# A minibinder against ribosomal protein bL9

The target is bL9, a protein of the large ribosomal subunit, from Salinispora arenicola.

Target sequence: MKIILTQEVSGLGAPGDIVEVKNGYGRNYLLPQGFAIAWTKGAEKQVTLIKRARSAREIRDLGHANEVKGQLEGLKVTLKARAGDGGRLFGSVTAAEIVAAVKAAGGPTLDRRRLELPSHIKSIGSYPVRIKLHPEVTAAFDLSVVQG

The site is a helical stretch from Ala43 to Gln71, together with the strand residues Ile4 and Ile37 and the loop residues Thr6, Pro15 and Gly34. A helical binder of 94 residues meets it with its second and third helices.

Starting binder: SEEEIMERIIERIEEEFEIFDRKYEDYMERIGEVSEAEVQSIYKTFDKIIDLAEELFIRALKSGGAGEELKRVARRFDRVVEKFQEFKKELRAQ

This is the structural model for those sequences.
């Protein structure tokens, strides 16, 4: 049977999606639970309205990612660490420390799980750091690790 | 009732449309002087409008539609989206 979703259903779709399902699944679960309505040609106008709202949300999300990218690319990020005589750190720099350094520099709050480091940072120096903010938006900034 | 809920959503989104339009007009006239707090303020209003519009349109789908009021809200919603995109474009040009 052909139905229109009225809420998110994992593995099936989002509000406004038109999907074909087995009759028992539609009649005994989706429709009674209020997760969908039966498809009609007259409902297509309302489906279009729901899709307009979803598209506006995607525009907002992409716009937000680009703003964060602009903030990061204009930022000088310095992280003070303890190092030995040869510039080797007593430990390595963690993603959590980088997130804290970005915030301390006046930057945005980042998700440390999205940081992409070239390797473990174990010495004083400048290192490129990347972060994936959105499937279409990746930002990069230089991290200066200095003797604190 | 469902009709009362939808009418309350319509009233609320129309209020947010007016708030958005006032911020848009003000900020566009002084685009180079808009603060970060003001940028966040109009973004928040836009987010509320999206949430209200989605809820309204889903409820209209479940109830079989809402005629001319729904069409009016949909047209204003489209204009708000266009203005928001123009605001972002002008803000980046600074």

All structures and outcomes here are model predictions, not experimental results. Each candidate makes substitutions in the incumbent, the best binder so far, and is compared with it.

## The binder's second and third helices

D51E+G65K leaves predicted affinity about the same and is not kept. Binder Asp51 forms a salt bridge with target Arg57, which the longer glutamate only grazes. In the binder's loop, Lys65 hydrogen-bonds through its backbone to target Gln46, which glycine hardly reaches.

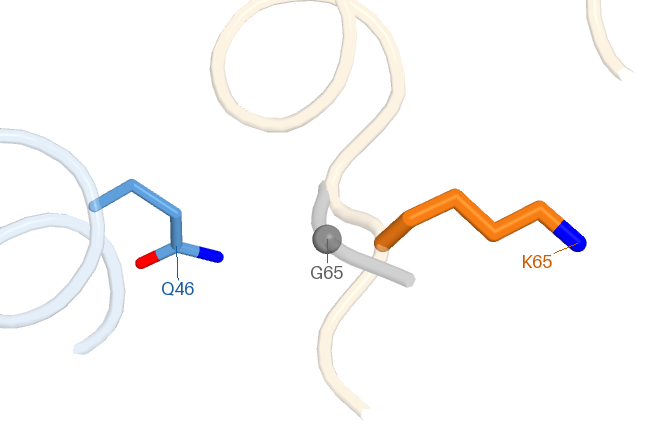
G65K beside target Gln46, with the old side chain gray, the new one orange and target residues blue. Dashes in these pictures mark polar contacts in a single prediction; the discussion ignores those that don't recur across predictions.

F57L+D78W is predicted to be very harmful and is dropped. Binder Phe57 rests on target Leu49 and Ile50, while binder Asp78 pairs with target Arg52. The candidate cannot be placed reliably, so its contacts are unknown; losing the ring, the charge or both could be responsible.

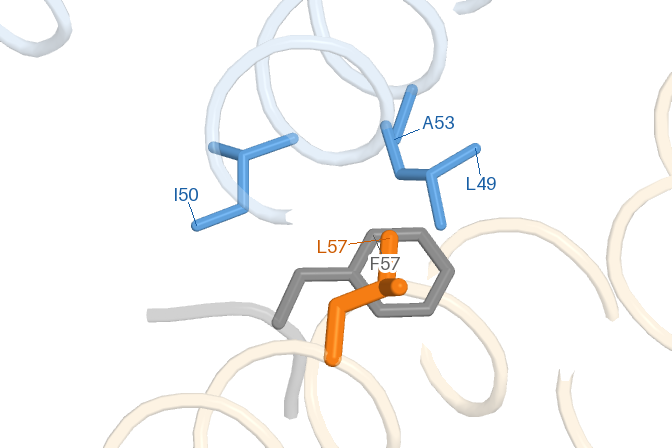
F57L with target Leu49, Ile50 and Ala53.

With I58L+L61G, the modelled interface deteriorates and the incumbent stays. Binder Ile58 covers target Pro15 and Ile50, and binder Leu61 nestles among target Ile4, Ile37, Gln46 and Ile50. The replacements make only glancing contact, in a different pose. Glycine probably leaves this largely hydrophobic patch unfilled, though Leu58 may share the blame.

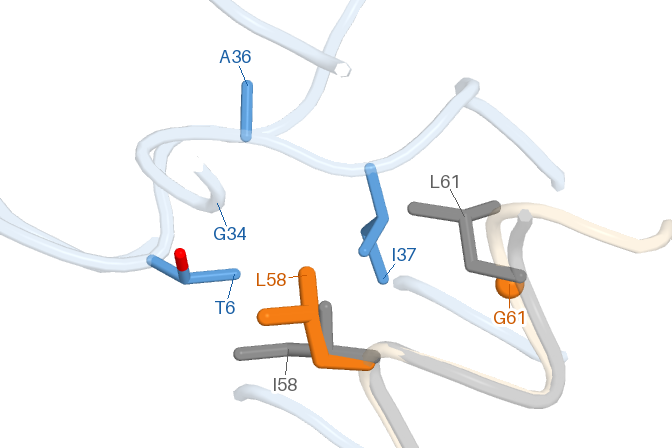
I58L+L61G near target Thr6, Gly34, Ala36 and Ile37, with the old binder laid onto the new pose.

E15R+E54R is predicted to be harmless but no improvement, and is set aside. Binder position 15 makes no lasting target contact either way. Binder Glu54 loses its salt bridge to target Arg57, and the arginine merely brushes target Pro15 and Ala53. That bridge therefore seems dispensable.

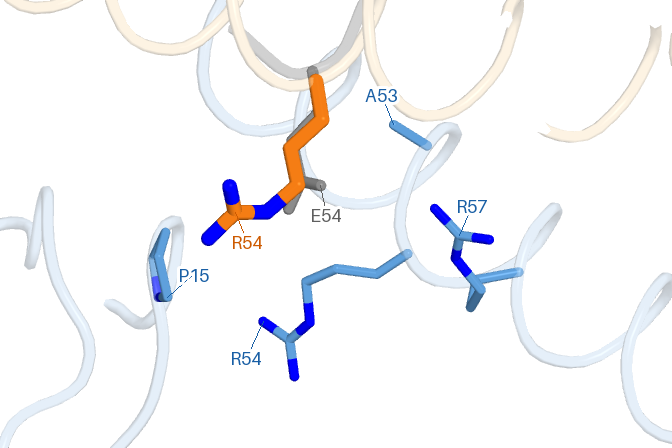
E54R with target Pro15, Ala53, Arg54 and Arg57.

Y43H+I50D is expected to reduce affinity sharply and is discarded. Binder Tyr43 lies against and hydrogen-bonds to target Glu67; binder Ile50 contacts target Ala56 and Arg57. No trustworthy pose emerges. Burying aspartate in place of a hydrophobic side chain is a plausible cost, but His43 cannot be cleared.

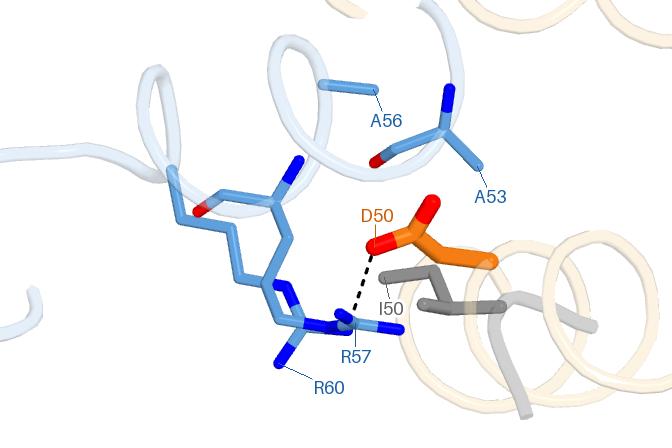
I50D with target Ala53, Ala56, Arg57 and Arg60.

G65K alone makes no appreciable difference to predicted affinity and is not adopted. The backbone hydrogen bond to target Gln46 reappears, but such a bond needs no lysine side chain. This also suggests that D51E was roughly neutral earlier.

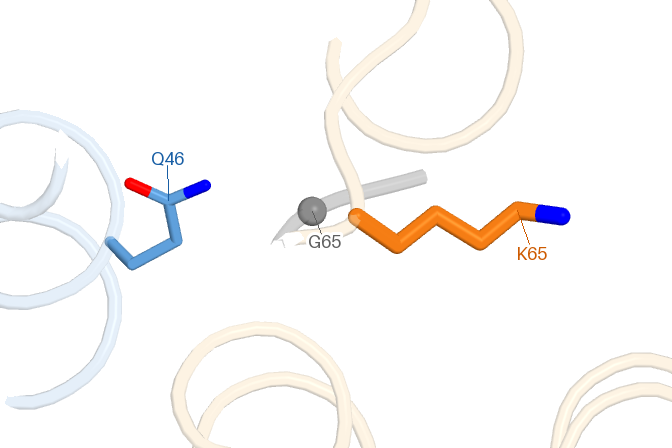
G65K next to target Gln46.

F77I is predicted to destabilize the complex severely, so binder Phe77 stays. Its ring spans target Arg52, Ala53 and Ala56, whereas isoleucine yields no dependable pose. Alanines leave a shallow surface on a helix, and a broad ring probably reaches it better than a shorter, branched side chain.

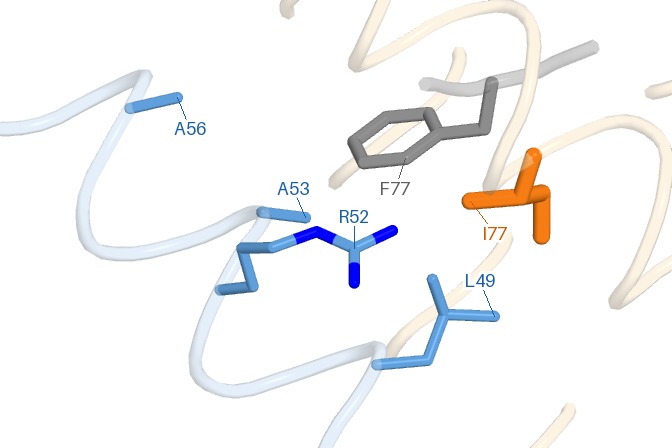
F77I with target Leu49, Arg52, Ala53 and Ala56.

## Around target Glu67 and Arg60

L91R is predicted to be helpful and becomes the incumbent. Leu91, on the binder's third helix, has no consistent target contact. Arginine reaches target Glu67, lying against it and forming a salt bridge, which likely explains the gain. Binder Tyr43 also picks up packing and a hydrogen bond at the backbone of target Gly63, although binder Glu36 now sits near the like-charged Glu67.

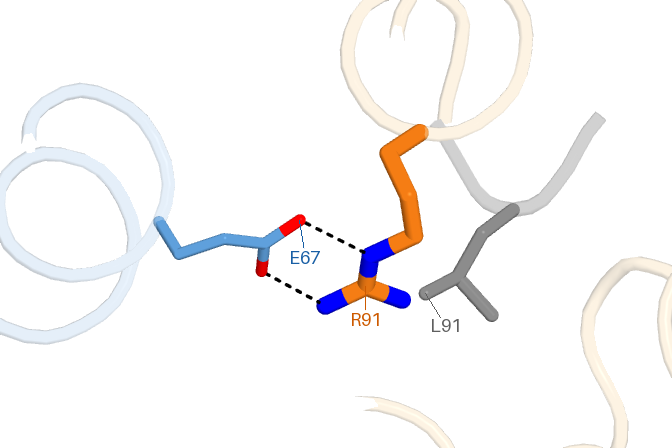
L91R with target Glu67.

For F46L+I50V, predicted affinity is lower, and neither substitution is kept. Binder Leu46 still meets target Arg60, as phenylalanine does. Binder Val50 holds target Arg57 but gives up isoleucine's contacts with Ala56 and Arg60, and the third helix loses packing on target Leu49 and Ile59. Both side chains shrink, probably loosening the fit.

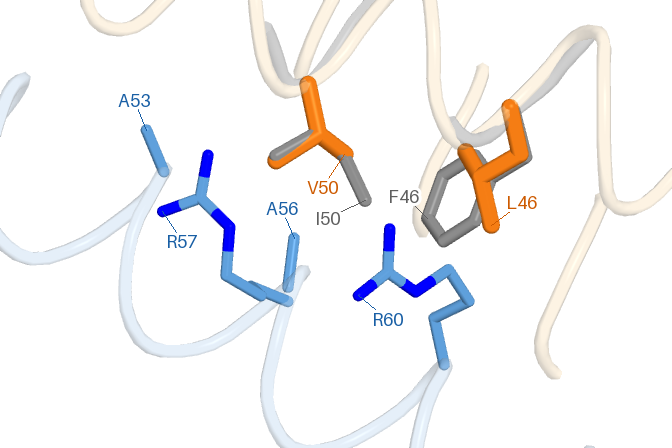
F46L+I50V with target Ala53, Ala56, Arg57 and Arg60.

Y43F leaves the modelled interface about as good as before and does not displace the incumbent. Removing the hydroxyl costs hydrogen bonds to the backbone of target Gly63 and His64, and contact with Arg60 lapses. The ring still lies over target Gly63, His64 and Glu67, so it seems to matter more than the hydroxyl.

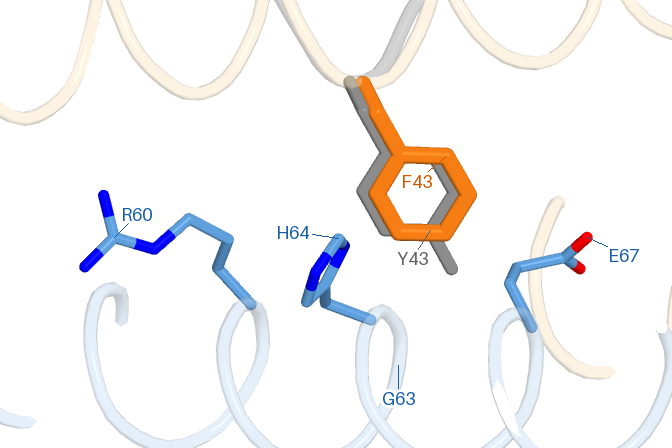
Y43F with target Arg60, Gly63, His64 and Glu67.

I50Q+F84Y is predicted to be strongly harmful and is rejected. Binder Gln50 keeps isoleucine's packing on target Ala56 and Arg57 and adds hydrogen bonds to Arg57, Arg60 and the backbone of Ala53. Binder Tyr84 retains target Ile59 but loses Arg60, both of which phenylalanine touches. The new bonds may not repay the cost of taking polar groups out of water.

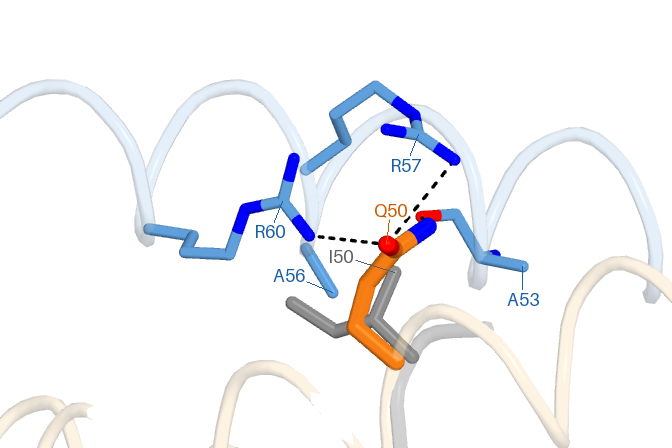
I50Q with target Ala53, Ala56, Arg57 and Arg60.

With D47W+K62H, predicted affinity is much lower and the incumbent stands. Binder Trp47 contacts target Arg60 and His64 but cannot replace aspartate's salt bridge to Arg60, and binder Tyr43 loses target Arg60 and Gly63. Binder His62 keeps lysine's contact with target Thr6, adding a hydrogen bond there and packing on Gly34. The disruption around Arg60 is the likelier cause.

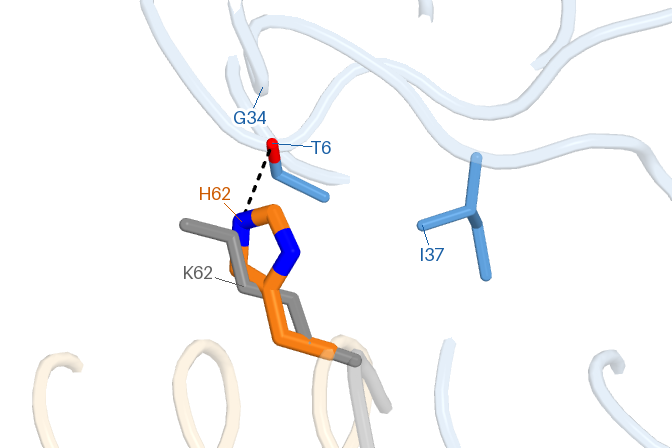
K62H with target Thr6, Gly34 and Ile37.

Under Y43I+F77L, the modelled interface deteriorates badly, and the pair is dropped. Binder Ile43 scarcely reaches target Glu67, where tyrosine covers a stretch from Arg60 to Glu67. Binder Leu77 only skims target Ala53, abandoning phenylalanine's Arg52 and Ala56. As with F77I, a smaller aliphatic side chain appears unable to stand in for a ring.

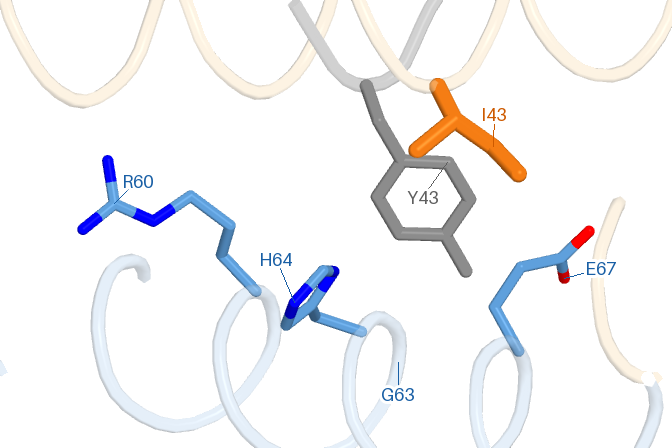
Y43I with target Arg60, Gly63, His64 and Glu67.

## From target Ala53 to Gly63

E54L+Q85V is expected to enhance affinity, and both substitutions are carried forward. Binder position 54 trades its salt bridge with target Arg57 for leucine packing on target Ala53. Binder Val85 meets target Ile59 as glutamine did, but with a nonpolar side chain. Binder Phe57 also gains target Ala53, and binder Ile58 gains target Thr6. Better hydrophobic matching is a reasonable explanation, though the credit cannot be divided.

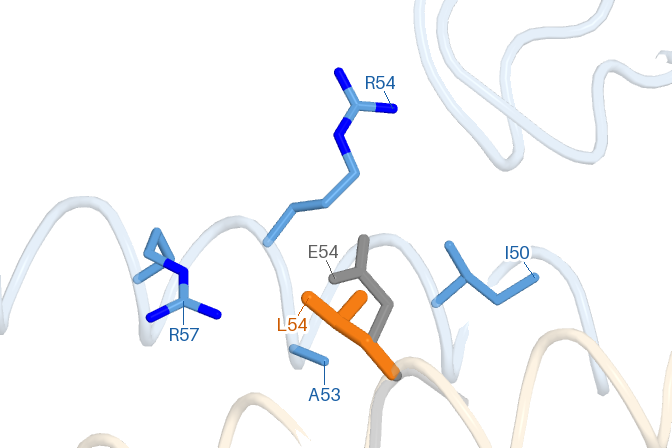
E54L with target Ile50, Ala53, Arg54 and Arg57.

D47Y+I58T is predicted to destabilize the complex greatly and is not retained. Binder Tyr47 touches target Arg60 but forfeits aspartate's salt bridges to Arg57 and Arg60. Binder Thr58 keeps target Thr6 while losing isoleucine's Pro15 and Ile50. As in the D47W candidate, binder Tyr43 leaves target Gly63, hinting that an aromatic at 47 disturbs its neighbor.

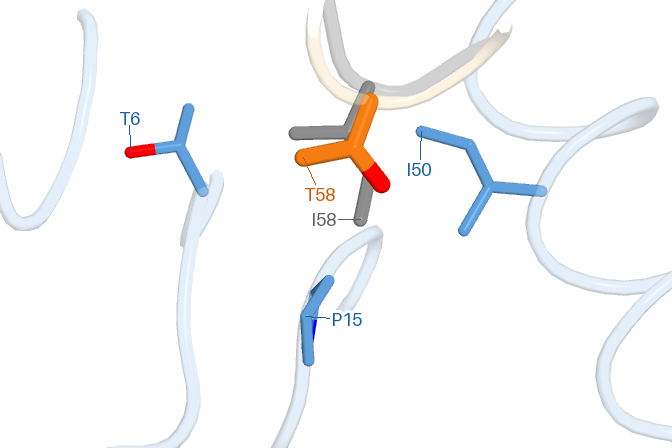
I58T with target Thr6, Pro15 and Ile50.

A53N+F84H is predicted to be harmful, leaving the incumbent in place. The binder's own Ala53 lightly touches target Ala53, and asparagine has similarly faint contact with target Gln46 and Ile50. Binder His84 keeps target Arg60 but loses phenylalanine's contact with Ile59. The pose shifts, with contacts gained and lost elsewhere, so they offer no single explanation.

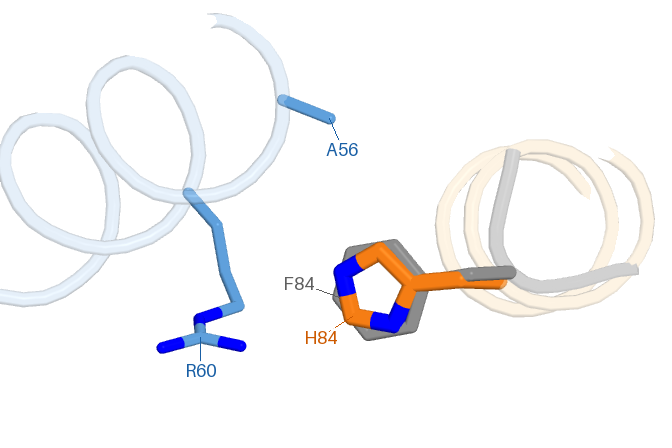
F84H near target Ala56 and Arg60, with the old binder laid onto the new pose.

L54D+A60E is expected to reduce affinity and is passed over. Binder Asp54 loses leucine's packing on target Ala53 and forms no salt bridge with Arg57, perhaps being too short. Binder Glu60 meets target Gln46 more fully than alanine does, but the incumbent's backbone hydrogen bond from binder Gly65 to that residue disappears. Either change could account for the decline.

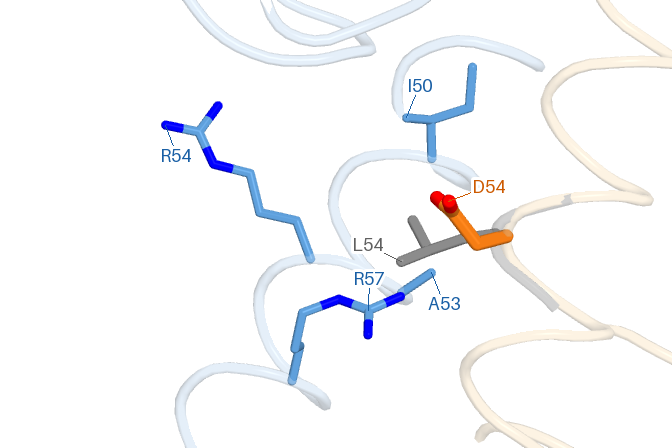
L54D with target Ile50, Ala53, Arg54 and Arg57.

With Y43F+K88L, predicted affinity is higher, and this candidate becomes the incumbent. Binder Phe43 keeps tyrosine's packing on target Arg60, Gly63, His64 and Glu67, without the backbone hydrogen bond. Binder Leu88 gives up lysine's packing and backbone hydrogen bond at target Ile59 but stays on Gly63, whose lack of a side chain may welcome a nonpolar cover. Binder Glu36 and Val39 gain contact with target Gln71 and Glu67, respectively. The earlier neutral Y43F points toward K88L, but that test used a different incumbent, so the credit remains uncertain.

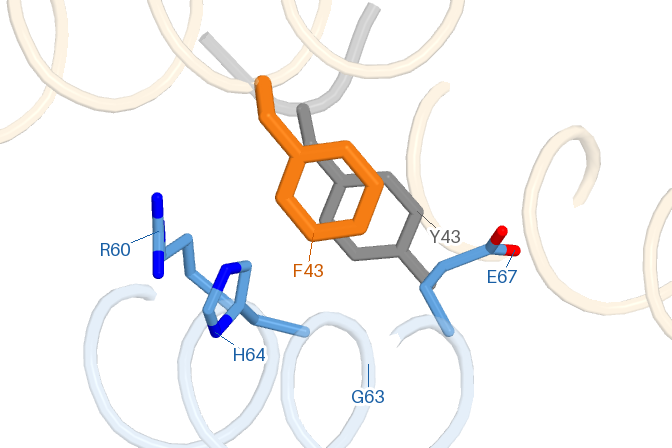
Y43F against target Arg60, Gly63, His64 and Glu67.

## The interface as a whole

The best design carries Y43F+E54L+Q85V+K88L+L91R. Its interface is confidently modelled, and its predicted affinity is far higher than that of the starting binder.

Final binder: SEEEIMERIIERIEEEFEIFDRKYEDYMERIGEVSEAEVQSIFKTFDKIIDLALELFIRALKSGGAGEELKRVARRFDRVVEKFVEFLKERRAQ

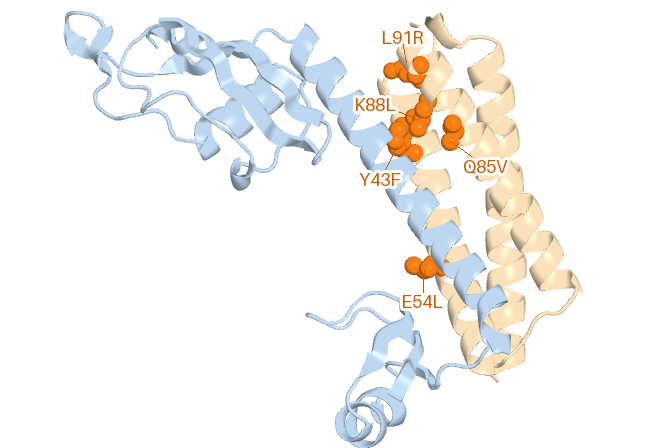
The final complex, with the target pale blue, the binder pale orange and side chains that differ from the start as orange spheres.

The predictions favor broad nonpolar coverage of the target's helical stretch. They call for binder Phe77 over target Ala53 and Ala56, and for phenylalanine or tyrosine at binder position 43 over target Gly63 and His64. Evidence from paired substitutions also supports keeping binder Phe46, Ile50, Phe57 and Phe84 along the helix, with binder Ile58 and Leu61 on the patch around target Ile4, Pro15, Ile37 and Ile50. Binder Leu54, Val85 and Leu88 extend this nonpolar surface.

Charge is favored in particular places: binder Arg91 against target Glu67 and, less certainly, binder Asp47 and Asp78 against target Arg60 and Arg52. The salt bridges from binder positions 51 and 54 appear expendable. The predictions argue against shrinking the main packing residues, putting polar side chains at binder positions 50, 58 or 84, and replacing binder Asp47 with an aromatic, even when a design gains hydrogen bonds along the way.